# Reading a nanobody's interface with YtrA

The surface this nanobody covers on YtrA, an HTH-type transcriptional repressor from Oceanivirga, is mostly helical and mixes hydrophobic side chains with charged ones.

Target sequence: MEFNNKSPIYIQIVDEIIDDIIKKKYVAGEKMISIRDLAVKYTINQNTAMKCLKELELLGIIENRRGIGYFLTEDSKKISSLKKEKVKTSIKNFIKDMSVAGFTKDEIIELIEKEYE

Starting nanobody: QVQLVESGGGVVQTGDSLMLSCTVSGHISDISTLGWFRQTPRKQREFVAAILSGSGFPIYGNSVKGRFTVSRDNAKNMVYLRMNSLKPEDTAVYFCAVALKFRYGVSDTELYDYWGQGTQVTVSS

Folding the sequences together gives this model.
């Protein structure tokens, strides 16, 4: 994974992990990657890897079982809420880009419908 | 340009409840996250709670989880923090804050674009 300089590295990793969760690459209640393995996977130090897991825990996406590790939440509402936020952001950015390009709402809707054909 | 005004602070006793309000005005269509932080003298601002604008999904800091509830009223452009079972360690200036773009790191003060002036909460033993 290549990191950009627009946001902290740990936030970029969190975004990728959440994308993987949304794509159902993880099963509800599954044991998550350890701090050590996350650090190896992304070539980061363990403090940064811990920040990633702490952010996911704060969001309620993973749960710490003391002495065992982190586990993906079984609460699908938390996952779907984050999915809604990401989708909302993507739609807003798309609408801004289309408005800059001069498309009206009705033109955008027509184009979208055509792409689903 | 977003303006934030907190209200509802005051002096209460241990075990009491209090509700803070944050009125949000200005160009509010792009707000993604509404957060509450608190600060005691000589300490950095501590994350208290946040609510995601799109889903209404609440997020809580560990020290307040189970005692505090964040909520919003989109029609009035208000965010609330209901504080139950207050303790002397909850004594602080409470700030509301907003972020215009959704991104992770909701406890990171540097990701918030606008801040209110704060309201004092004092919990007597």
């Amino acid at each position: 994974m290549e990191f950009n300089n627009k946001s902290p590295i740990y936030i970029q990793i969190v975004d990728e992990i959440i994308d993987d969760i949304i794509k159902k690459k993880y099963v509800a209640g599954e044991k998550m990657i350890s701090i050590r393995d996350l650090a190896v996977k992304y070539t980061i130090n363990q403090n940064t890897a811990m920040k990633c897991l702490k952010e996911l825990e704060l969001l309620g996406i993973i749960e710490n079982r003391r002495g065992i590790g982190y586990f993906l939440t079984e609460d699908s509402k938390k996952i779907s809420s984050l999915k809604k936020e990401k989708v909302k952001t993507s739609i807003k950015n798309f609408i801004k880009d289309m408005s800059v390009a001069g498309f009206t709402k009705d033109e955008i809707i027509e184009l979208i419908e055509k792409e689903y054909e | 340009q977003v303006q934030l005004v907190e209200s509802g602070g005051g002096v209460v006793q241990t075990g009491d409840s209090l509700m803070l309000s944050c009125t949000v005005s200005g160009h509010i269509s792009d707000i993604s996250t509404l957060g509450w932080f608190r600060q005691t003298p000589r300490k950095q601002r501590e994350f208290v709670a946040a609510i995601l604008s799109g889903s209404g999904f609440p997020i809580y800091g560990n020290s307040v989880k189970g005692r505090f509830t964040v909520s919003r009223d989109n029609a009035k452009n208000m965010v609330y923090l209901r504080m139950n079972s207050l303790k002397p360690e909850d004594t602080a200036v409470y700030f509301c804050a907003v972020a215009l773009k959704f991104r992770y790191g909701v406890s990171d003060t540097e990701l918030y674009d606008y801040w209110g002036q704060g309201t004092q909460v004092t919990v007597s033993s």

All structures and binding outcomes here are computed predictions, with nothing measured. Numbering runs sequentially along each chain, without an antibody scheme. Each design swaps binder residues in the incumbent, the best design so far, and is compared with it. The residues they contact are always the target's.

## The CDR2 and CDR3 loops

Q: Binder Gly56 grazes target Glu85, Ser107 grazes Glu55 and Leu58, and Leu111 has no stable partner. Would you expect glycine 56 to leucine, serine 107 to aspartate and leucine 111 to isoleucine to help engagement?

A: No, they should hinder it greatly. No reliable bound arrangement emerges, so contacts cannot explain the loss.

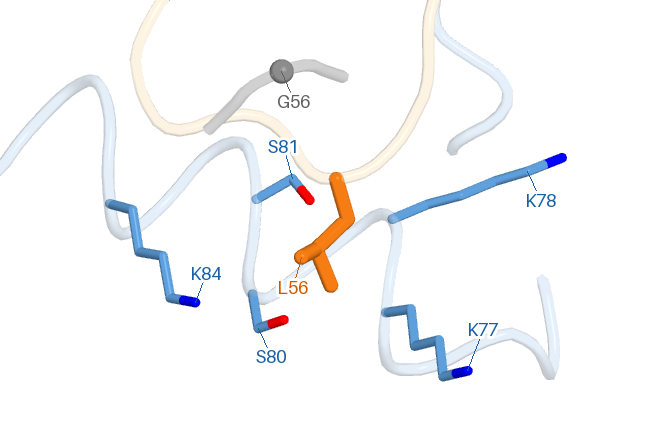
Glycine 56 to leucine is overlaid on the earlier pose near target Ser81 and Lys84, with the old residue gray, the new orange and the target blue. In every panel, a dashed line is a polar contact in that particular model; only those that persist from model to model count as bonds in the text.

Q: Binder Phe57 rests against Lys78 and Ser81, and Tyr104 against Ile11, Val14, Asp15, Ile18 and Leu59. How does binding shift, if at all, with phenylalanine 57 to tyrosine and tyrosine 104 to tryptophan?

A: Predicted binding shifts sharply upward, making this the incumbent. Tyr57 keeps its neighbors, adds Leu82 and hydrogen-bonds to the target's Leu59 backbone. Trp104 leaves Ile11, reaches Leu82 and Lys86, and hydrogen-bonds to Asp15. Pairing ring packing with a polar bond probably suits this mixed surface, though neither swap can be credited alone.

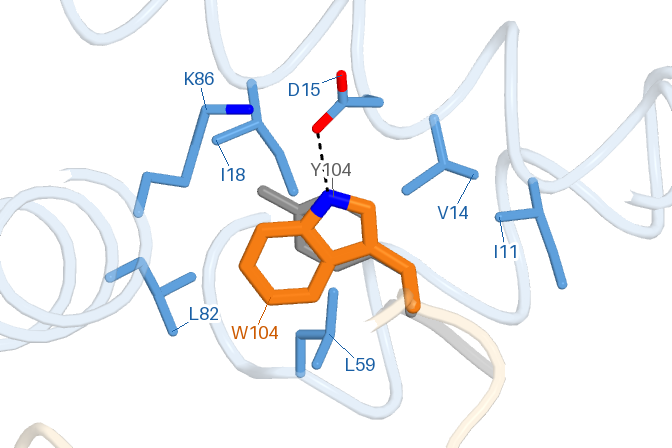
Tyrosine 104 to tryptophan is shown among target Asp15, Ile18, Leu82 and Lys86.

Q: Binder Tyr57 bridges Leu59 and Leu82, while Ser32 skims Glu85 and Arg103 skims Lys6, Ser7 and Ile11. Is it true that serine 32 to aspartate, tyrosine 57 to histidine and arginine 103 to tyrosine would leave binding unaffected?

A: No, modelled binding drops steeply. Asp32 forms a salt bridge with Lys92 and Tyr103 meets Ser7 and Ile11, but His57 only brushes the target. Losing the tyrosine's packing and bond may outweigh those gains.

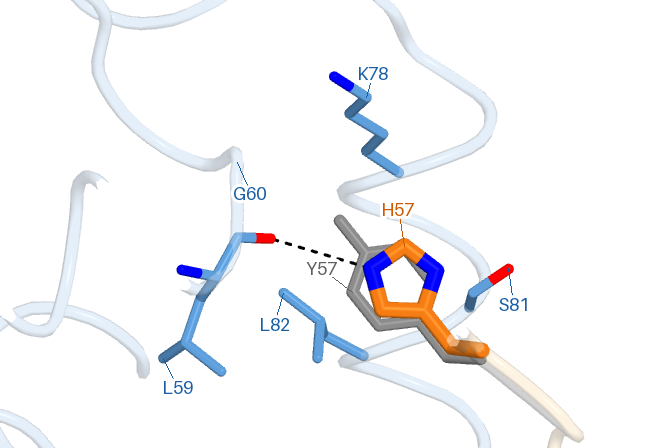
Tyrosine 57 to histidine appears beside target Leu59, Lys78, Ser81 and Leu82.

Q: Binder Phe102 lies against Glu85 and Thr89, the Gly105 backbone bonds to Glu55, and Ser107 grazes Glu55 and Leu58. Would you expect phenylalanine 102 to tryptophan, glycine 105 to alanine and serine 107 to proline to help?

A: No, engagement should suffer badly. The binder cannot be placed with confidence. Proline might distort CDR3, but no contacts are available to confirm that.

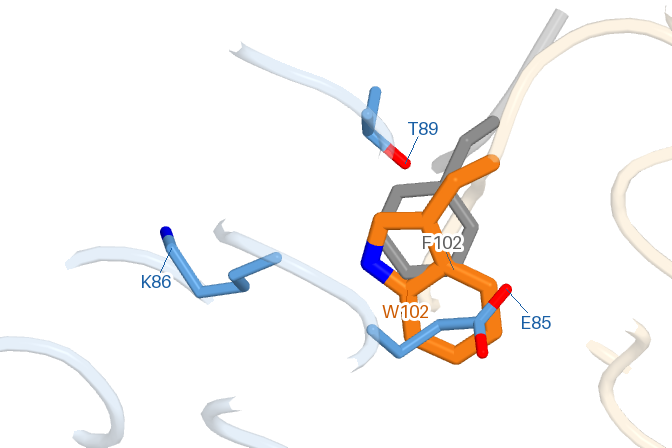
Phenylalanine 102 to tryptophan is shown near target Glu85, Lys86 and Thr89.

Q: Binder Ser32 and Arg103 still only skim the target, and Gly105 bonds to Glu55 through its backbone. How does binding shift with serine 32 to tyrosine, arginine 103 to threonine and glycine 105 to valine?

A: It is predicted to shift upward, and all three swaps carry forward. In CDR1, Tyr32 covers Thr89 and Lys92 and hydrogen-bonds to Asn93. Thr103 bonds to Asp15, and Val105 nestles against Tyr10, Ile11, Val14 and Glu55. Covering that largely hydrophobic patch may help offset the backbone bonds to Glu55 lost at binder positions 105 and 106.

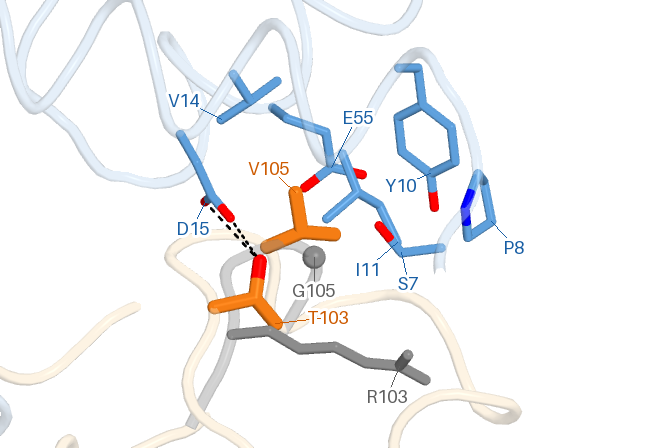
Glycine 105 to valine and arginine 103 to threonine appear with target Tyr10, Ile11, Val14 and Asp15.

## Around target Asp15, Ile18 and Thr89

Q: Binder Trp104 touches Asp15, Ile18, Ile22, Leu59, Leu82, Glu85 and Lys86 and bonds to Asp15 and Asp19; Ala99 and Thr109 lack stable partners. Is it true that alanine 99 to lysine, tryptophan 104 to tyrosine and threonine 109 to proline would leave binding unaffected?

A: No, predicted binding rises, and this becomes the incumbent. Tyr104 keeps Asp15, Ile18 and Leu82 and hydrogen-bonds to the Leu82 backbone. Its footprint is smaller, so contacts do not fully explain the gain. Lys99 and Pro109 make no lasting contact but might shape the loop.

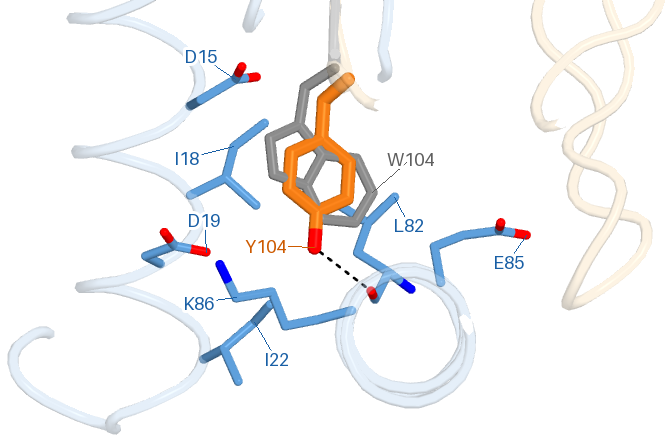
Tryptophan 104 to tyrosine is shown among target Asp15, Ile18, Asp19 and Leu82.

Q: Binder Ile59 leans on target Leu58 and Leu59, Thr103 on Ile11 and Asp15, and Tyr104 on Asp15, Ile18 and Leu82. Would you expect isoleucine 59 to leucine, threonine 103 to aspartate and tyrosine 104 to aspartate to help?

A: No, they should severely hinder engagement. No dependable complex emerges. Plausibly, the new carboxylates are repelled by target Asp15 and fit poorly among hydrophobic neighbors.

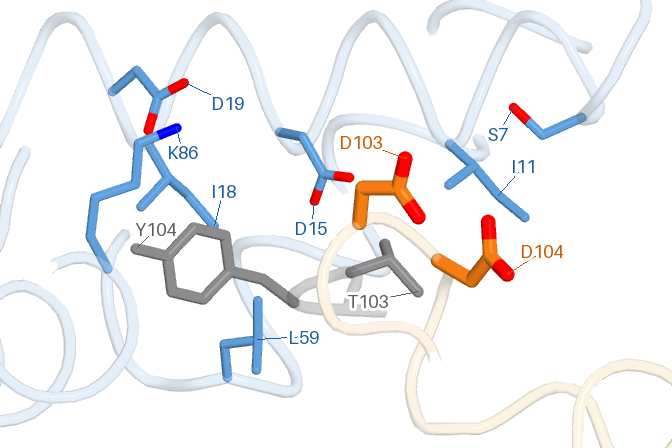
Tyrosine 104 to aspartate and threonine 103 to aspartate are overlaid on the earlier pose near target Ile11, Asp15 and Asp19.

Q: Binder Tyr32 covers Thr89 and Lys92, Phe102 covers Glu85, Lys86 and Thr89, and Val106 brushes Glu55 and Leu58. Can you tell how binding shifts with tyrosine 32 to phenylalanine, phenylalanine 102 to glutamate and valine 106 to threonine?

A: Computed binding hardly shifts, so the incumbent stays. Phe32 meets Glu85 and Thr89, Glu102 keeps Thr89 and bonds to Asn93, and the Thr106 backbone bonds to Glu55. New hydrogen bonds may balance lost packing.

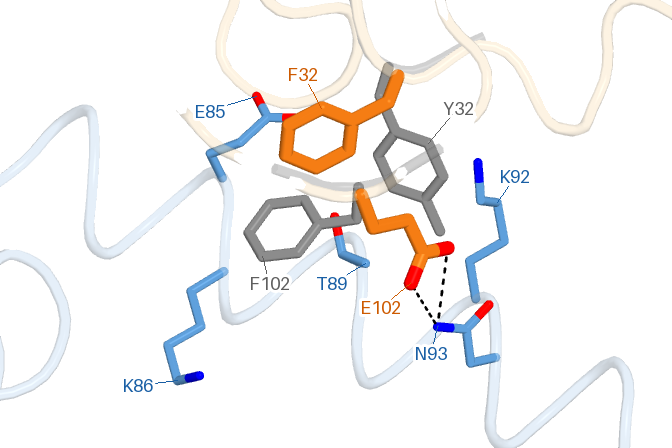
Phenylalanine 102 to glutamate and tyrosine 32 to phenylalanine appear beside target Thr89, Lys92 and Asn93.

Q: Binder Tyr57 and Tyr104 both press on Leu82 and bond to the target's backbone, while Lys101 grazes Lys6. Is it true that tyrosine 57 to glutamate, lysine 101 to glutamate and tyrosine 104 to alanine would leave binding unaffected?

A: No, a large drop is predicted. Glu57 gains a salt bridge with Lys78, Glu101 has no partner, and Ala104 retains only Ile18 and its backbone bond to Asp15. A charge pair apparently cannot replace the two rings against Leu82.

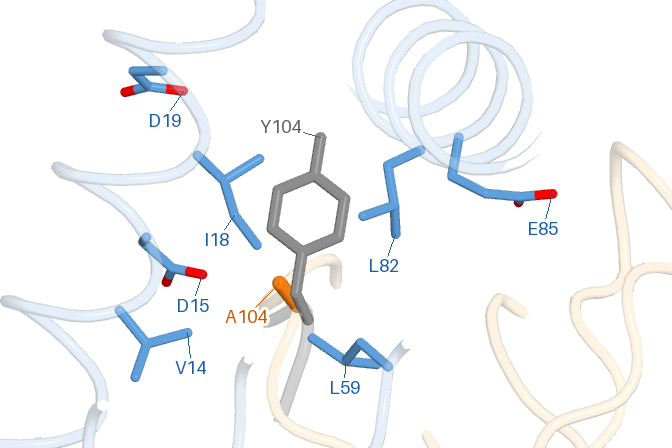
Tyrosine 104 to alanine is shown with target Asp15, Ile18 and Leu82.

## Along the target helix bearing Glu85

Q: Binder Ser55 bonds to Ser81 and Glu85 and touches Lys84, Gly56 grazes Glu85, and Tyr104 spans Asp15, Ile18 and Leu82. Would you expect serine 55 to isoleucine, glycine 56 to tyrosine and tyrosine 104 to leucine to help?

A: No, engagement should be much weaker. Tyr56 reaches Lys77, Lys78 and Ser81, but Ile55 keeps only Glu85 and Leu104 only Ile18. Both lose their hydrogen bonds, suggesting that hydrophobic bulk is not enough here.

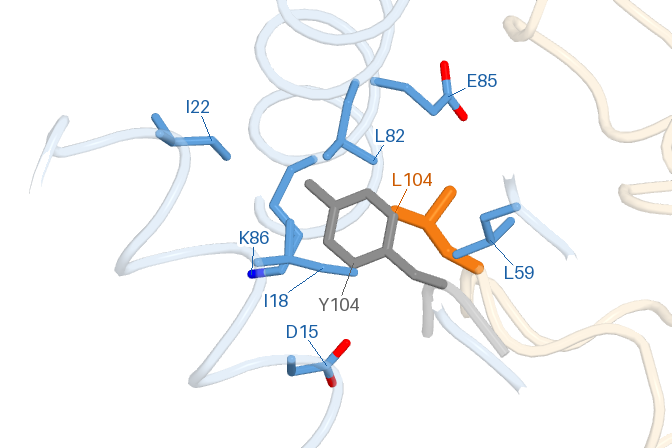
Tyrosine 104 to leucine appears among target Asp15, Ile18 and Leu82.

Q: Binder Leu52 rests on Glu85, while Thr103 touches Ile11 and bonds to Asp15. How does binding shift with leucine 52 to asparagine and threonine 103 to alanine?

A: Modelled binding shifts downward. Asn52 still meets Glu85, but Ala103, lacking a hydroxyl, merely skims its partners. Binder Tyr57 and Tyr104 also lose their bonds to the target's backbone, so the cost may be spread across both loops.

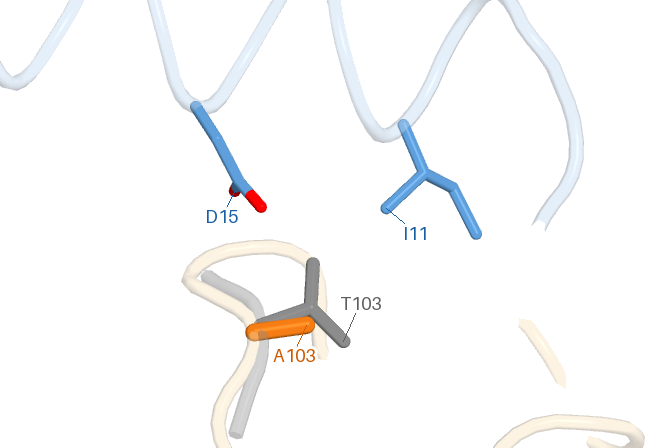
Threonine 103 to alanine is shown beside target Ile11 and Asp15.

Q: Binder Ser55 bonds to Ser81 and Glu85, and Tyr57 bonds to Leu59 while covering Lys78, Ser81 and Leu82. Is it true that serine 55 to tyrosine and tyrosine 57 to tryptophan would leave binding unaffected?

A: No, binding is expected to drop. Tyr55 lies against Lys84 and Lys88, and Trp57 against Ser81, Leu82 and Glu85. Both backbones bond to Glu85, but the old side-chain hydrogen bonds disappear, a loss the larger rings seem unable to repay.

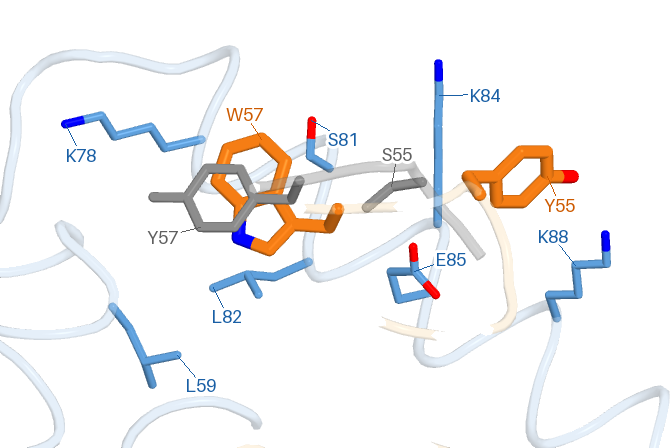
Tyrosine 57 to tryptophan and serine 55 to tyrosine appear near target Leu59, Ser81, Glu85 and Lys88.

## Around target Glu55, Leu58 and Leu59

Q: Binder Tyr57 links Leu59 to Lys78, Ser81 and Leu82, Val105 covers the Ile11 patch, and Val106 brushes Glu55 and Leu58. Would you expect tyrosine 57 to threonine, valine 105 to methionine and valine 106 to histidine to help?

A: No, they should hinder engagement substantially. Met105 keeps valine's partners, while His106 only grazes Leu59 and Thr57 only grazes Ser81. Threonine's hydroxyl probably sits on too short a side chain to stand in for tyrosine's.

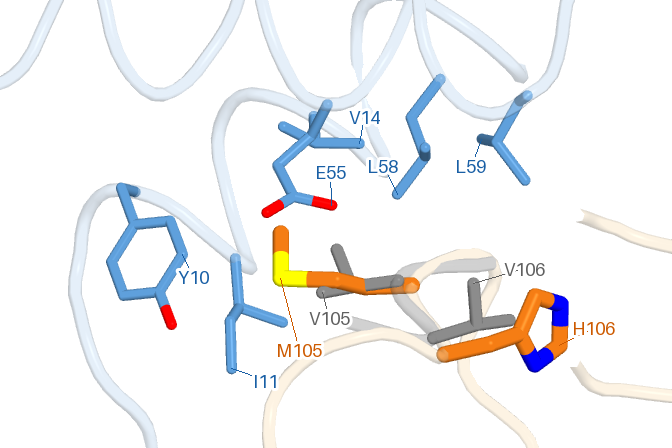
Valine 105 to methionine and valine 106 to histidine are shown with target Tyr10, Ile11, Glu55 and Leu59.

Q: Binder Leu52 touches Glu85, the Gly54 backbone bonds to it, and Ser107 bonds to Glu55. How does binding shift with leucine 52 to proline, glycine 54 to glutamate and serine 107 to threonine?

A: Predicted binding shifts downward. Pro52 and Thr107 keep their partners, and Glu54 trades the backbone bond for a salt bridge with Lys88. Binder Ser55 loses packing against Ser81 and Lys84, hinting at a disturbed CDR2 turn.

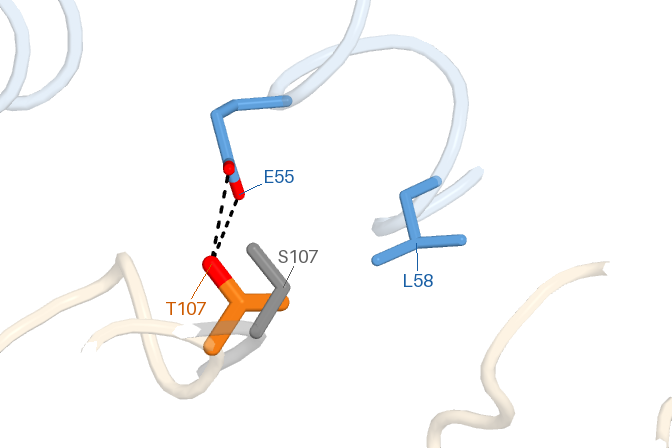
Serine 107 to threonine appears beside target Glu55 and Leu58.

Q: Binder Gly54 bonds to Glu85, Ile59 leans on target Leu58 and Leu59, and Phe102 covers Glu85, Lys86 and Thr89. Is it true that glycine 54 to glutamate, isoleucine 59 to aspartate and phenylalanine 102 to leucine would leave binding unaffected?

A: No, computed binding falls sharply, with no trustworthy placement. A charge against two leucines could be costly, though that swap is not tested alone.

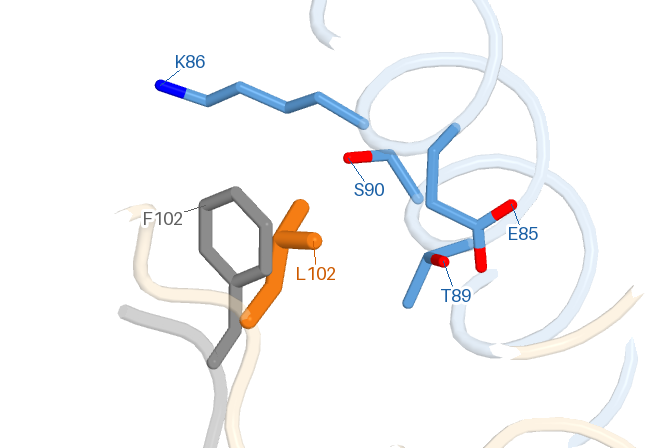
Phenylalanine 102 to leucine is shown near target Glu85, Lys86 and Thr89.

## The whole interface

The best design comes from the sixth set of swaps and is predicted to bind far better than the start, with a confidently modelled interface. It has acquired Tyr32, Tyr57, Lys99, Thr103, Val105 and Pro109.

Its sequence: QVQLVESGGGVVQTGDSLMLSCTVSGHISDIYTLGWFRQTPRKQREFVAAILSGSGYPIYGNSVKGRFTVSRDNAKNMVYLRMNSLKPEDTAVYFCAVKLKFTYVVSDPELYDYWGQGTQVTVSS

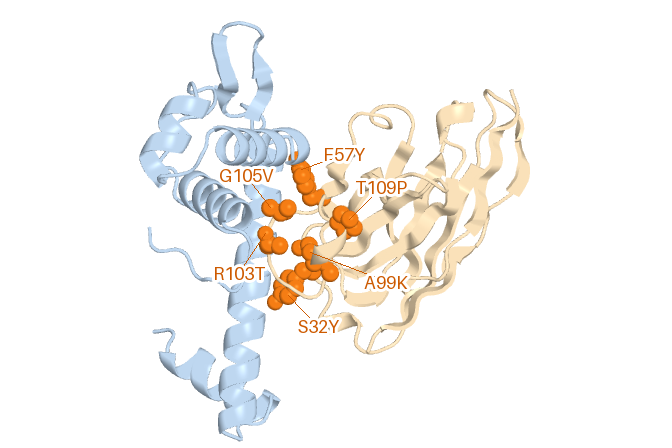
The final complex shows the target in pale blue and the binder in pale orange, with side chains that differ from the start as orange spheres.

Because swaps always come in groups, each position's preference is an inference. The predictions favor rings that both pack and hydrogen-bond around target Leu82: tyrosine at binder position 57, and tyrosine or tryptophan at 104. They favor small hydroxyl side chains facing acids, binder Ser55 at Glu85 and Thr103 at Asp15. They also favor hydrophobic cover, with binder Val105 on the Ile11 patch, Ile59 on the leucine pair, and a ring at 32 over Thr89. Position 102 appears more tolerant.

The predictions disfavor losing the rings at binder positions 57 and 104, enlarging Ser55, replacing Gly54, or placing aspartate at 59, 103 or 104. New salt bridges to the target's lysines do not rescue designs that give up existing packing and hydrogen bonds.